Antibody Fv substitutions against a bacterial transglycosylase SLT domain-containing protein

The target was a bacterial transglycosylase SLT domain-containing protein.

Target sequence: MNVWLAIWRILDFASFVEIPQEQVQIAESVCSYEWEDSDCVEALGIVWCESLGNPRVYNGVDHGHFQVNEFYWANVFGKKTWAKRYDISTNTAMAHHIYNTKGAWRLWTCGRK

Starting Fv, numbered sequentially along each chain: VH: QVQLQESGPGLVKPSETLSLTCTVSGFSVSGNDLHWVRQAPGKGLEWLGVILQADITKYNTPFTSRLTISVDTSKNQFSLKLSSVTAADTAVYYCARQYRPGFWHWGQGTLVTVSS VL: EIVLTQSPDFQSVTPKEKVTITCRASQSVESTLHWYQQKPDQSPKLLIKHASQSLSGIPSRFSGSGSGTDFTLTINSLEAEDAATYYCQQTDELPVTFGQGTKLEIK

In silico complex, binder last:
Amino acid sequence: MNVWLAIWRILDFASFVEIPQEQVQIAESVCSYEWEDSDCVEALGIVWCESLGNPRVYNGVDHGHFQVNEFYWANVFGKKTWAKRYDISTNTAMAHHIYNTKGAWRLWTCGRK
Amino acid sequence: QVQLQESGPGLVKPSETLSLTCTVSGFSVSGNDLHWVRQAPGKGLEWLGVILQADITKYNTPFTSRLTISVDTSKNQFSLKLSSVTAADTAVYYCARQYRPGFWHWGQGTLVTVSS
Amino acid sequence: EIVLTQSPDFQSVTPKEKVTITCRASQSVESTLHWYQQKPDQSPKLLIKHASQSLSGIPSRFSGSGSGTDFTLTINSLEAEDAATYYCQQTDELPVTFGQGTKLEIK
Repeated sequence: MNVWLAIWRILDFASFVEIPQEQVQIAESVCSYEWEDSDCVEALGIVWCESLGNPRVYNGVDHGHFQVNEFYWANVFGKKTWAKRYDISTNTAMAHHIYNTKGAWRLWTCGRK
Repeated sequence: QVQLQESGPGLVKPSETLSLTCTVSGFSVSGNDLHWVRQAPGKGLEWLGVILQADITKYNTPFTSRLTISVDTSKNQFSLKLSSVTAADTAVYYCARQYRPGFWHWGQGTLVTVSS
Repeated sequence: EIVLTQSPDFQSVTPKEKVTITCRASQSVESTLHWYQQKPDQSPKLLIKHASQSLSGIPSRFSGSGSGTDFTLTINSLEAEDAATYYCQQTDELPVTFGQGTKLEIK
């Protein structure tokens, strides 16, 4: 089950609120990737826990809906890519590569529990 | 069933552009980390570069001025272009898919010879 | 850029012997190091991932160990089909790098 869809259905039912377009765009971006056995549900759970699906979140070192850490990753991806770190597609692509390189969610605070 | 296959000319003249295509099946190019690796005859493996989604590319330092990796999602292919080739670019060229930490899936490789 | 240095470059080995190949990284790659086997005229084949994780379809005589900068591939009781070139690879950061290779031949 898509955790984002479950959350949105509860909120939409209770409040008659449209699902925010940005969160739809994030879910579409994340689920366009092959994470583990083509399942994007765990990745969406990480996004929710890290940023509540907000692509503009910044905490001083971590950026965007996946909260990509500048200290570890800005130089790896380079200046051109890092300048786009808040673009939904770019932030998701960086997070997918990090996961695909490290093979685990343990790099994210929300993946340690 | 995951498969990758390289295709392109086996002979390229010096100073011209080497152009190869990797055709994939069993997965989509748009959701994967896709690599090119080469191996000169009798030599070791040399990583050339990677393309990620969102037009993110990274090239090995010696190739940054000559190498372009691109994706064609409608054909489920990704491609390599290496300009201004010399005899030193003669090698077997492999495409590979990074799946979790390792390169699990490789093409069979294609020999490209740079010769007059 | 992380340089991987393998040792030895070449080894001629008697069947049933234990073979050890080392890979030293110029800086820590934690456990993000992988081993490949390449037989003549074939693509590389992944043997060991994450320094020590075994893979389905790989004989149990292949094992890996190490972390940080020093890694070892061990072939316990070598078989004739193990004659090949072996490469370590790090994917901890870009650019991806390979060791220079270790060629094993049968005596």

All structures and binding effects described here came from computation rather than measurement.

The first mutant carried heavy-chain S28E in CDR-H1, where Ser28 had no stable contact with the target. It was predicted to bind more weakly than the starting design, which remained the running best. The mutant could not be placed reliably on the target, so contacts did not explain the loss.

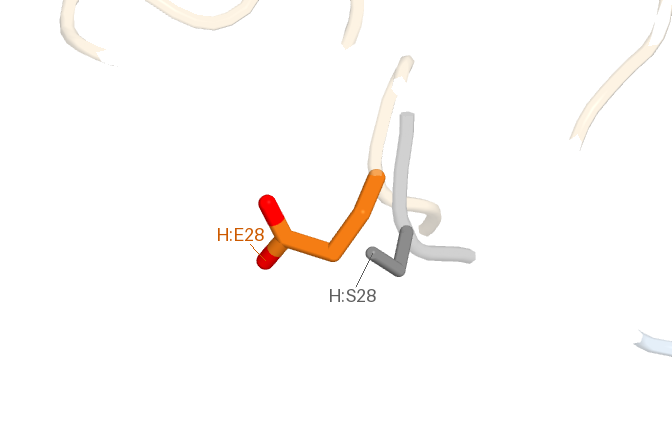
Heavy-chain S28E, with the old side chain in gray and the new in orange; target residues, blue in other close-ups, were too distant to draw. Here and below, any dashes link polar atoms that lie close in one sampled model; a bond that most other predictions lack is treated as absent in the text.

Heavy-chain D33K reversed a charge in CDR-H1, where Asp33 lay against target His97 and Asn100 and hydrogen-bonded to them. The predicted effect was strongly negative, and Asp33 was kept. No dependable binding arrangement emerged for the mutant. A long, positive lysine was probably a poor match for a site that accommodated a short hydrogen-bond acceptor.

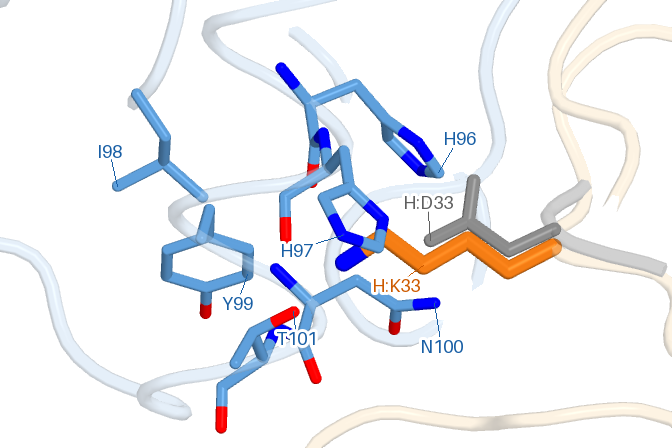
Heavy-chain D33K, laid onto the earlier design's pose, with target residues His96 through Thr101.

Heavy-chain A54Y was combined with light-chain D92N. Ala54, in CDR-H2, touched target Ser89, while Asp92, in CDR-L3, formed a salt bridge with target Lys102. The pair was predicted to be highly deleterious and was dropped. The modelled complex was too uncertain to read for contacts. Tyrosine may have crowded the helix around target Ser89, and asparagine lacked the charge for a salt bridge, but their effects could not be separated.

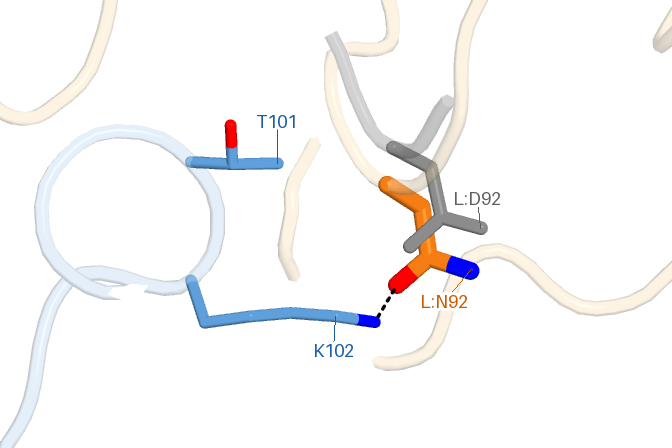
Light-chain D92N with target Thr101 and Lys102.

In CDR-H2, heavy-chain Q53P replaced a glutamine that rested against target Tyr33 and hydrogen-bonded to it. This mutant was predicted to bind more tightly and became the running best. Pro53 kept the packing against target Tyr33 without the hydrogen bond. Proline rings often sit well against aromatic side chains, and proline also restricts the backbone, so either property may have outweighed the lost polar contact.

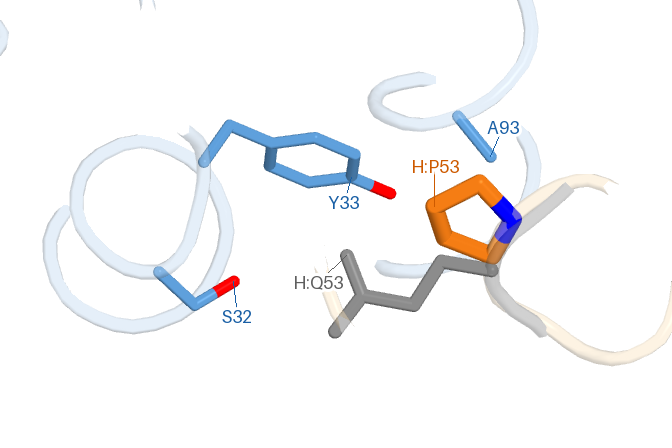
Heavy-chain Q53P with target Ser32, Tyr33 and Ala93.

On that background, heavy-chain I56L was paired with light-chain D92Y. Ile56, in CDR-H2, leaned on target Thr81, and Asp92 still formed its salt bridge with target Lys102. Predicted binding was much weaker, and neither substitution was retained. The mutant had no trustworthy placement on the target. Like the earlier double mutant, it lacked the acid at light-chain position 92, which suggested that this charge mattered, although the different branching of leucine could also have contributed.

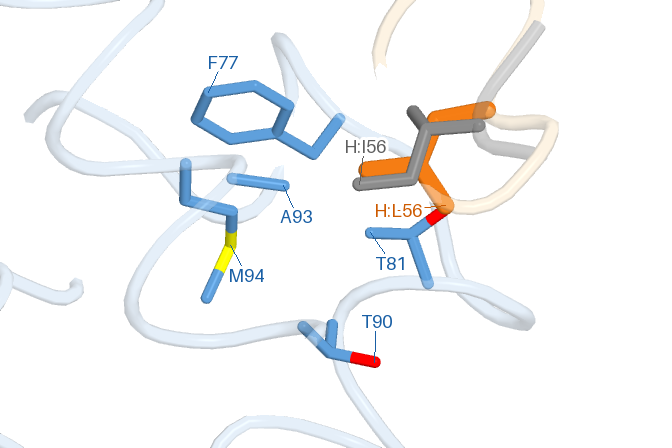
Heavy-chain I56L with target Phe77, Thr81, Thr90, Ala93 and Met94.

Heavy-chain R100K exchanged one basic residue for another in CDR-H3. Arg100 lay against target Glu36, and its backbone hydrogen-bonded to target Asn100. The substitution was predicted to be deleterious, leaving the running best unchanged. Lysine preserved those contacts and added a salt bridge to target Asp37, while the neighbouring heavy-chain Pro101 lost its packing against target Thr101. That loss may have cancelled any benefit of the new charge pair.

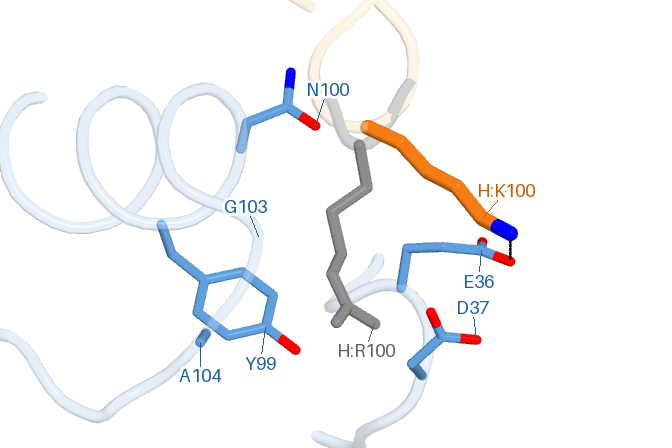
Heavy-chain R100K with nearby target residues, including Glu36, Asp37 and Asn100.

Heavy-chain P101G removed the CDR-H3 proline that touched target Thr101. It was predicted to be strongly beneficial and joined Q53P in the running best. The backbone of Gly101 hydrogen-bonded to target Asn100, including to that residue's own backbone. Proline has no amide hydrogen to donate and permits few conformations. Glycine supplies that hydrogen and far more freedom, which probably let the loop settle against the end of the target helix.

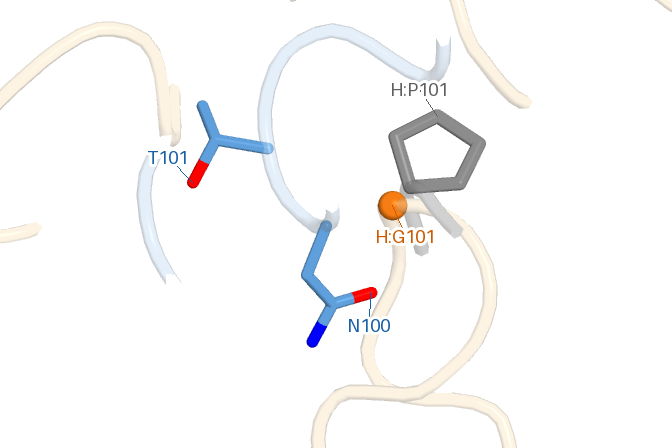
Heavy-chain P101G with target Asn100 and Thr101.

Heavy-chain R100Y was made with Gly101 in place. Arg100 now packed against target Glu36 and Asp37, formed a salt bridge with the latter, and bonded through its backbone to target Asn100. The predicted effect was negative, so the tyrosine was not carried forward. It still covered the acidic residues, but the salt bridge and backbone hydrogen bond were gone. Packing alone seemed an inadequate replacement for a positive charge beside this acidic loop.

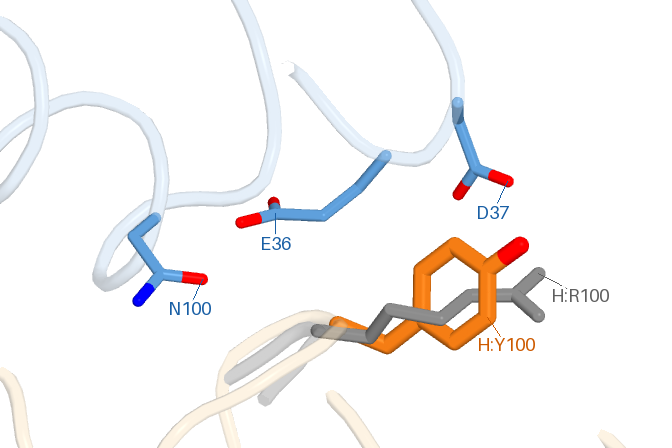
Heavy-chain R100Y with target Glu36, Asp37 and Asn100.

The next mutant combined heavy-chain R100K with light-chain E93G. Arg100 engaged target Glu36, Asp37 and Asn100 as before, and Glu93, in CDR-L3, lay against target Val76. Together they were predicted to be advantageous, and both entered the running best. Lys100 reproduced the arginine's contacts, whereas Gly93 only grazed target Val76. Removing a carboxylate from beside a hydrophobic residue may have helped, or lysine may have suited the loop better once heavy-chain Pro101 was gone. Neither substitution was tested alone on this background, so the credit could not be assigned.

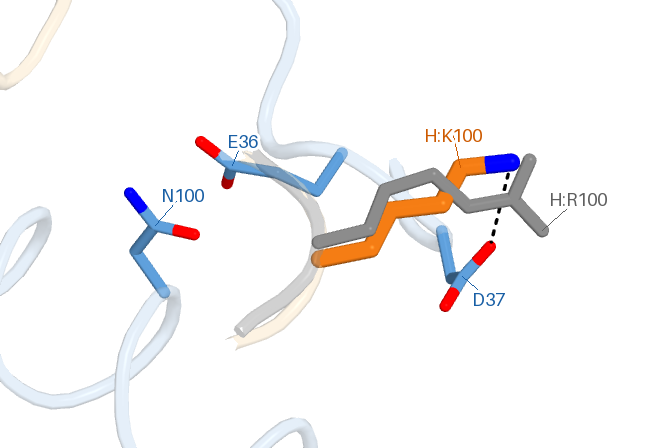
Heavy-chain R100K with target Glu36, Asp37 and Asn100.

Heavy-chain D33S put a small hydroxyl side chain in place of the aspartate that hydrogen-bonded to target His97 and Asn100 and packed against the histidine. The mutant was predicted to bind more weakly and was set aside. Ser33 held on to target Asn100 but not His97. Hydrogen bonds from heavy-chain Lys58 to the backbone of target Asn75 and from heavy-chain Gln98 to target Thr101 also disappeared. Serine apparently could not span successive turns of the helix as the carboxylate had.

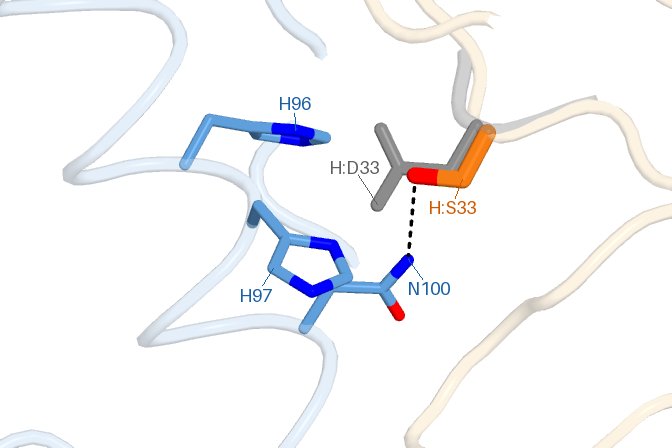
Heavy-chain D33S with target His96, His97 and Asn100.

Heavy-chain D33T replaced the same aspartate, the partner of target His97 and Asn100, with a branched hydroxyl residue. It was predicted to be severely damaging, and Asp33 stayed. Thr33 made only marginal contact with those residues. Heavy-chain Lys58 lost its bonds to the backbone of target Asn75 and Val76, and heavy-chain Gln98 lost its bond to target Thr101. Threonine's extra methyl group may have prevented even the partial hydrogen bonding that serine managed.

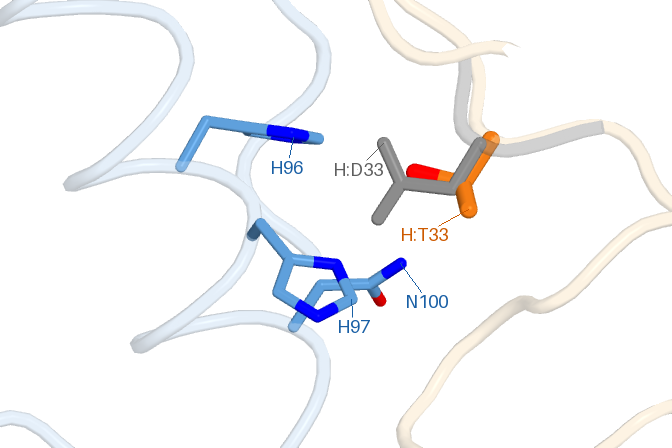
Heavy-chain D33T with target His96, His97 and Asn100.

Heavy-chain P53D introduced an acid where the CDR-H2 proline rested on target Tyr33. The predicted effect was negative, and proline was retained. Asp53 left the tyrosine and merely brushed target Ser89 and Ala93. Heavy-chain Ala54 came away from target Ser89, while heavy-chain Ile56 gained contact with target Thr90 and light-chain Leu94 with target His97. These gains apparently did not make up for leaving Tyr33, which glutamine and proline had each reached.

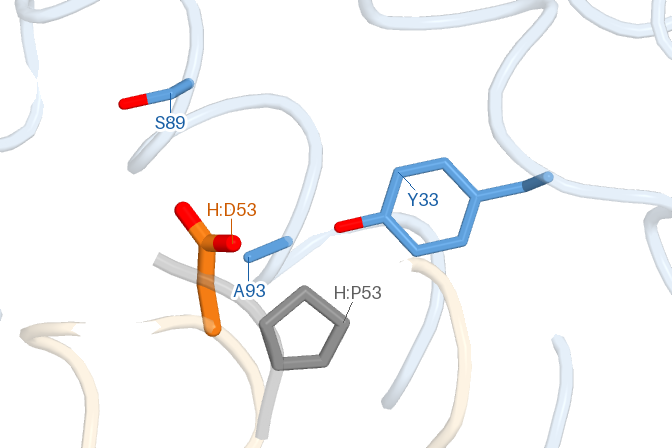
Heavy-chain P53D with target Tyr33, Ser89 and Ala93.

Heavy-chain K58G was tested together with light-chain T32Y. Lys58, in CDR-H2, hydrogen-bonded to the backbone of target Asn75 and Val76. Thr32, in CDR-L1, touched target Thr101 and hydrogen-bonded to target Lys102. The combination was predicted to be deleterious and was not kept. Gly58 made no lasting contact, and Tyr32 packed against target Lys102. That lysine gained a hydrogen bond to the backbone of light-chain Asp92 but lost its salt bridge with light-chain Glu30. In the heavy chain, Lys100 lost its salt bridge to target Asp37 and Gly101 lost a bond to target Asn100. The missing lysine side chain, the bulkier tyrosine or both could have been responsible.

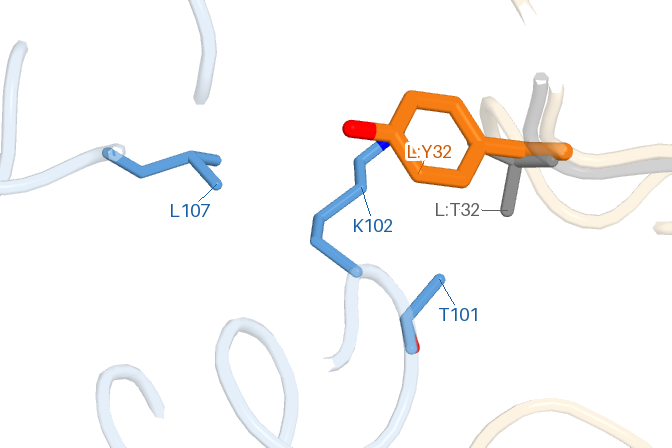
Light-chain T32Y with target Thr101, Lys102 and Leu107.

Light-chain L94V shortened a CDR-L3 side chain that sat against target Val76. It was predicted to be neutral, and the running best kept leucine. Val94 scarcely reached the target valine. Heavy-chain Lys58 lost its bonds to the backbone of target Asn75 and Val76, and light-chain Thr32 no longer packed against target Thr101. The unchanged outcome suggested some slack in these contacts.

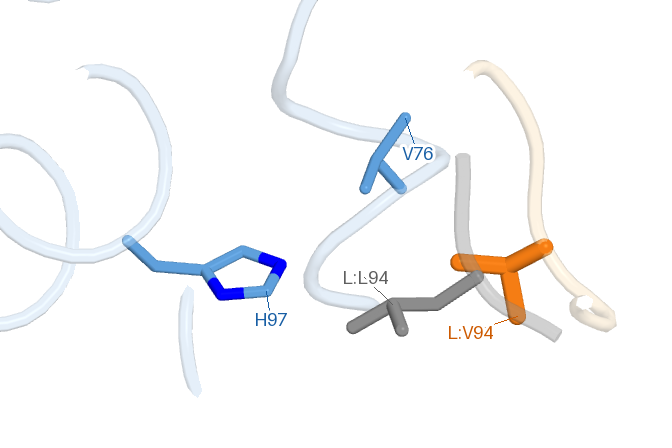
Light-chain L94V with target Val76 and His97.

Heavy-chain Q98Y placed an aromatic ring in CDR-H3. Gln98 packed against target Asn100, bonded to it through its own backbone, and also hydrogen-bonded to target Thr101. The mutant was predicted to bind far more weakly and was discarded. Tyr98 still touched target Asn100 and bonded to that residue's backbone, but not to Thr101. Heavy-chain Lys100 and Gly101 lost backbone bonds to target Asn100, and heavy-chain Asp33 lost its packing against target His97. The ring was probably too large for this close-knit polar network.

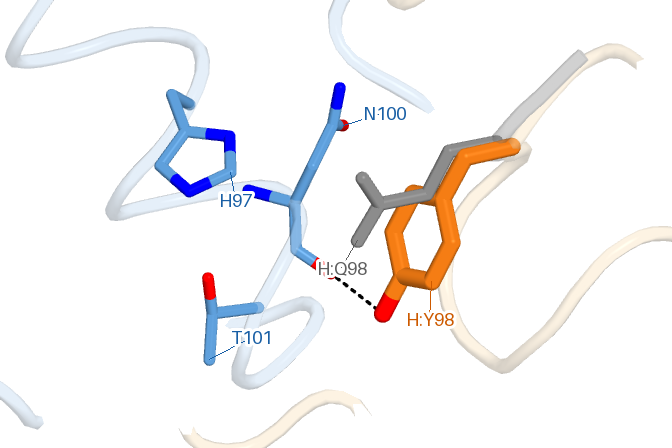
Heavy-chain Q98Y with target His97, Asn100 and Thr101.

Light-chain T91S removed a methyl group from a CDR-L3 residue in only faint contact with target Thr101. The substitution was predicted to be tolerated, with no clear gain, and was not adopted. Ser91 made similarly faint contact, and light-chain Thr32 lost its packing against target Thr101. The methyl group seemed to contribute little.

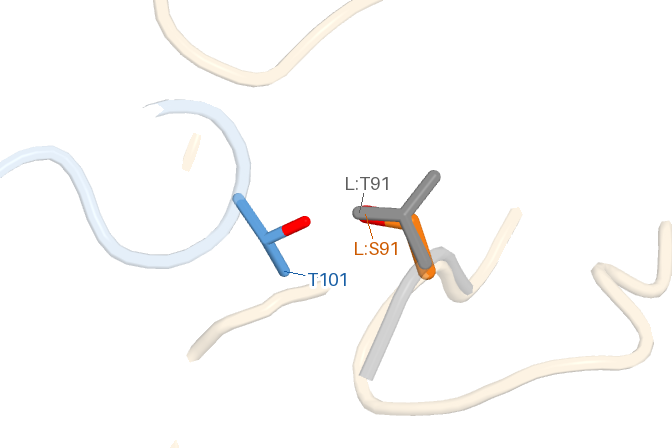
Light-chain T91S with target Thr101.

Heavy-chain K100G deleted the side chain that lay along target Glu36 and Asp37 and formed a salt bridge with Asp37. This was predicted to be damaging, so Lys100 remained. Gly100 kept only the backbone bond to target Asn100. Light-chain Lys49 gained a salt bridge to target Glu36, but heavy-chain Gln98 and light-chain His50 lost their bonds to target Thr101, and heavy-chain Gly101 lost a bond to target Asn100. As with tyrosine, the result pointed to a preference for a long, basic side chain here.

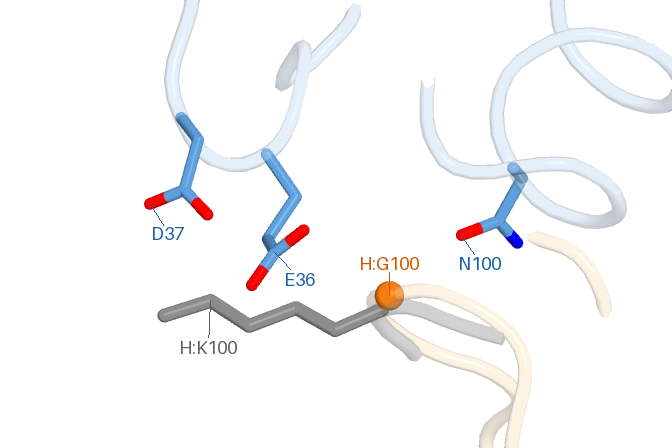
Heavy-chain K100G with target Glu36, Asp37 and Asn100.

In CDR-L2, light-chain H50D replaced a histidine that hydrogen-bonded to the backbone of target Thr101. Weaker binding was predicted, and histidine was kept. Asp50 had no persistent contact with the target, and heavy-chain Gln98 lost its bond to target Thr101 as well. Aspartate is shorter and normally cannot donate a hydrogen bond from its side chain, which probably made it a poor partner for a backbone carbonyl.

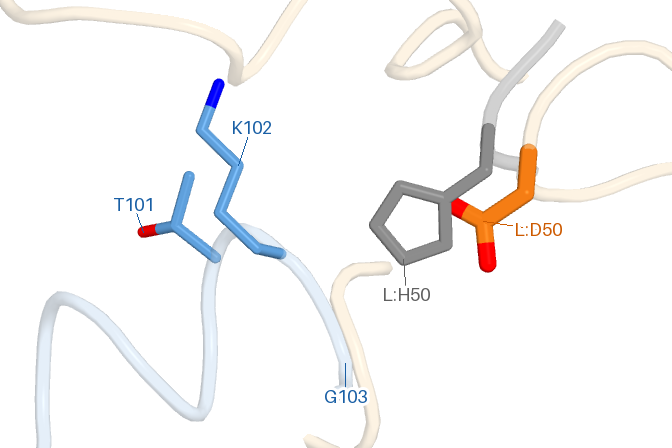
Light-chain H50D with target Thr101, Lys102 and Gly103.

The best design overall carried heavy-chain Q53P, R100K and P101G with light-chain E93G. It was predicted to bind much more tightly than the starting design, and its interface was modelled with confidence.

Best design: VH: QVQLQESGPGLVKPSETLSLTCTVSGFSVSGNDLHWVRQAPGKGLEWLGVILPADITKYNTPFTSRLTISVDTSKNQFSLKLSSVTAADTAVYYCARQYKGGFWHWGQGTLVTVSS VL: EIVLTQSPDFQSVTPKEKVTITCRASQSVESTLHWYQQKPDQSPKLLIKHASQSLSGIPSRFSGSGSGTDFTLTINSLEAEDAATYYCQQTDGLPVTFGQGTKLEIK

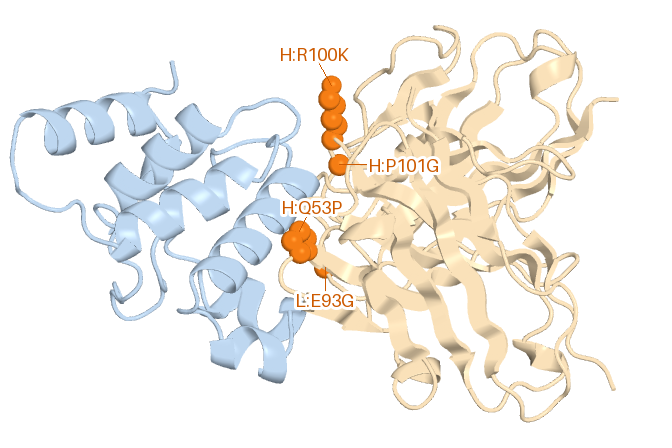
The whole final complex, with the target in pale blue, the binder in pale orange and the side chains that differ from the start as orange spheres.

Taken together, the predictions favored a close polar fit around target His97, Asn100 and Thr101. It was supplied by aspartate at heavy-chain position 33, glutamine at 98 and glycine at 101, supported by histidine at light-chain position 50. The largest predicted gain came from replacing proline with glycine at heavy-chain position 101. Around this core, the predictions preferred proline at heavy-chain position 53 against target Tyr33, and lysine or arginine at heavy-chain position 100 beside target Glu36 and Asp37. The best design also kept light-chain Glu30 and Asp92 paired with target Lys102, although Glu30 was never varied and Asp92 changed only in double mutants.

The predictions argued against lysine, serine or threonine at heavy-chain position 33, an aromatic ring at 98, loss of the positive charge at 100, and acids at heavy-chain positions 28 and 53 or light-chain position 50. Slightly smaller side chains at light-chain positions 91 and 94 were predicted to be tolerated but offered no advantage.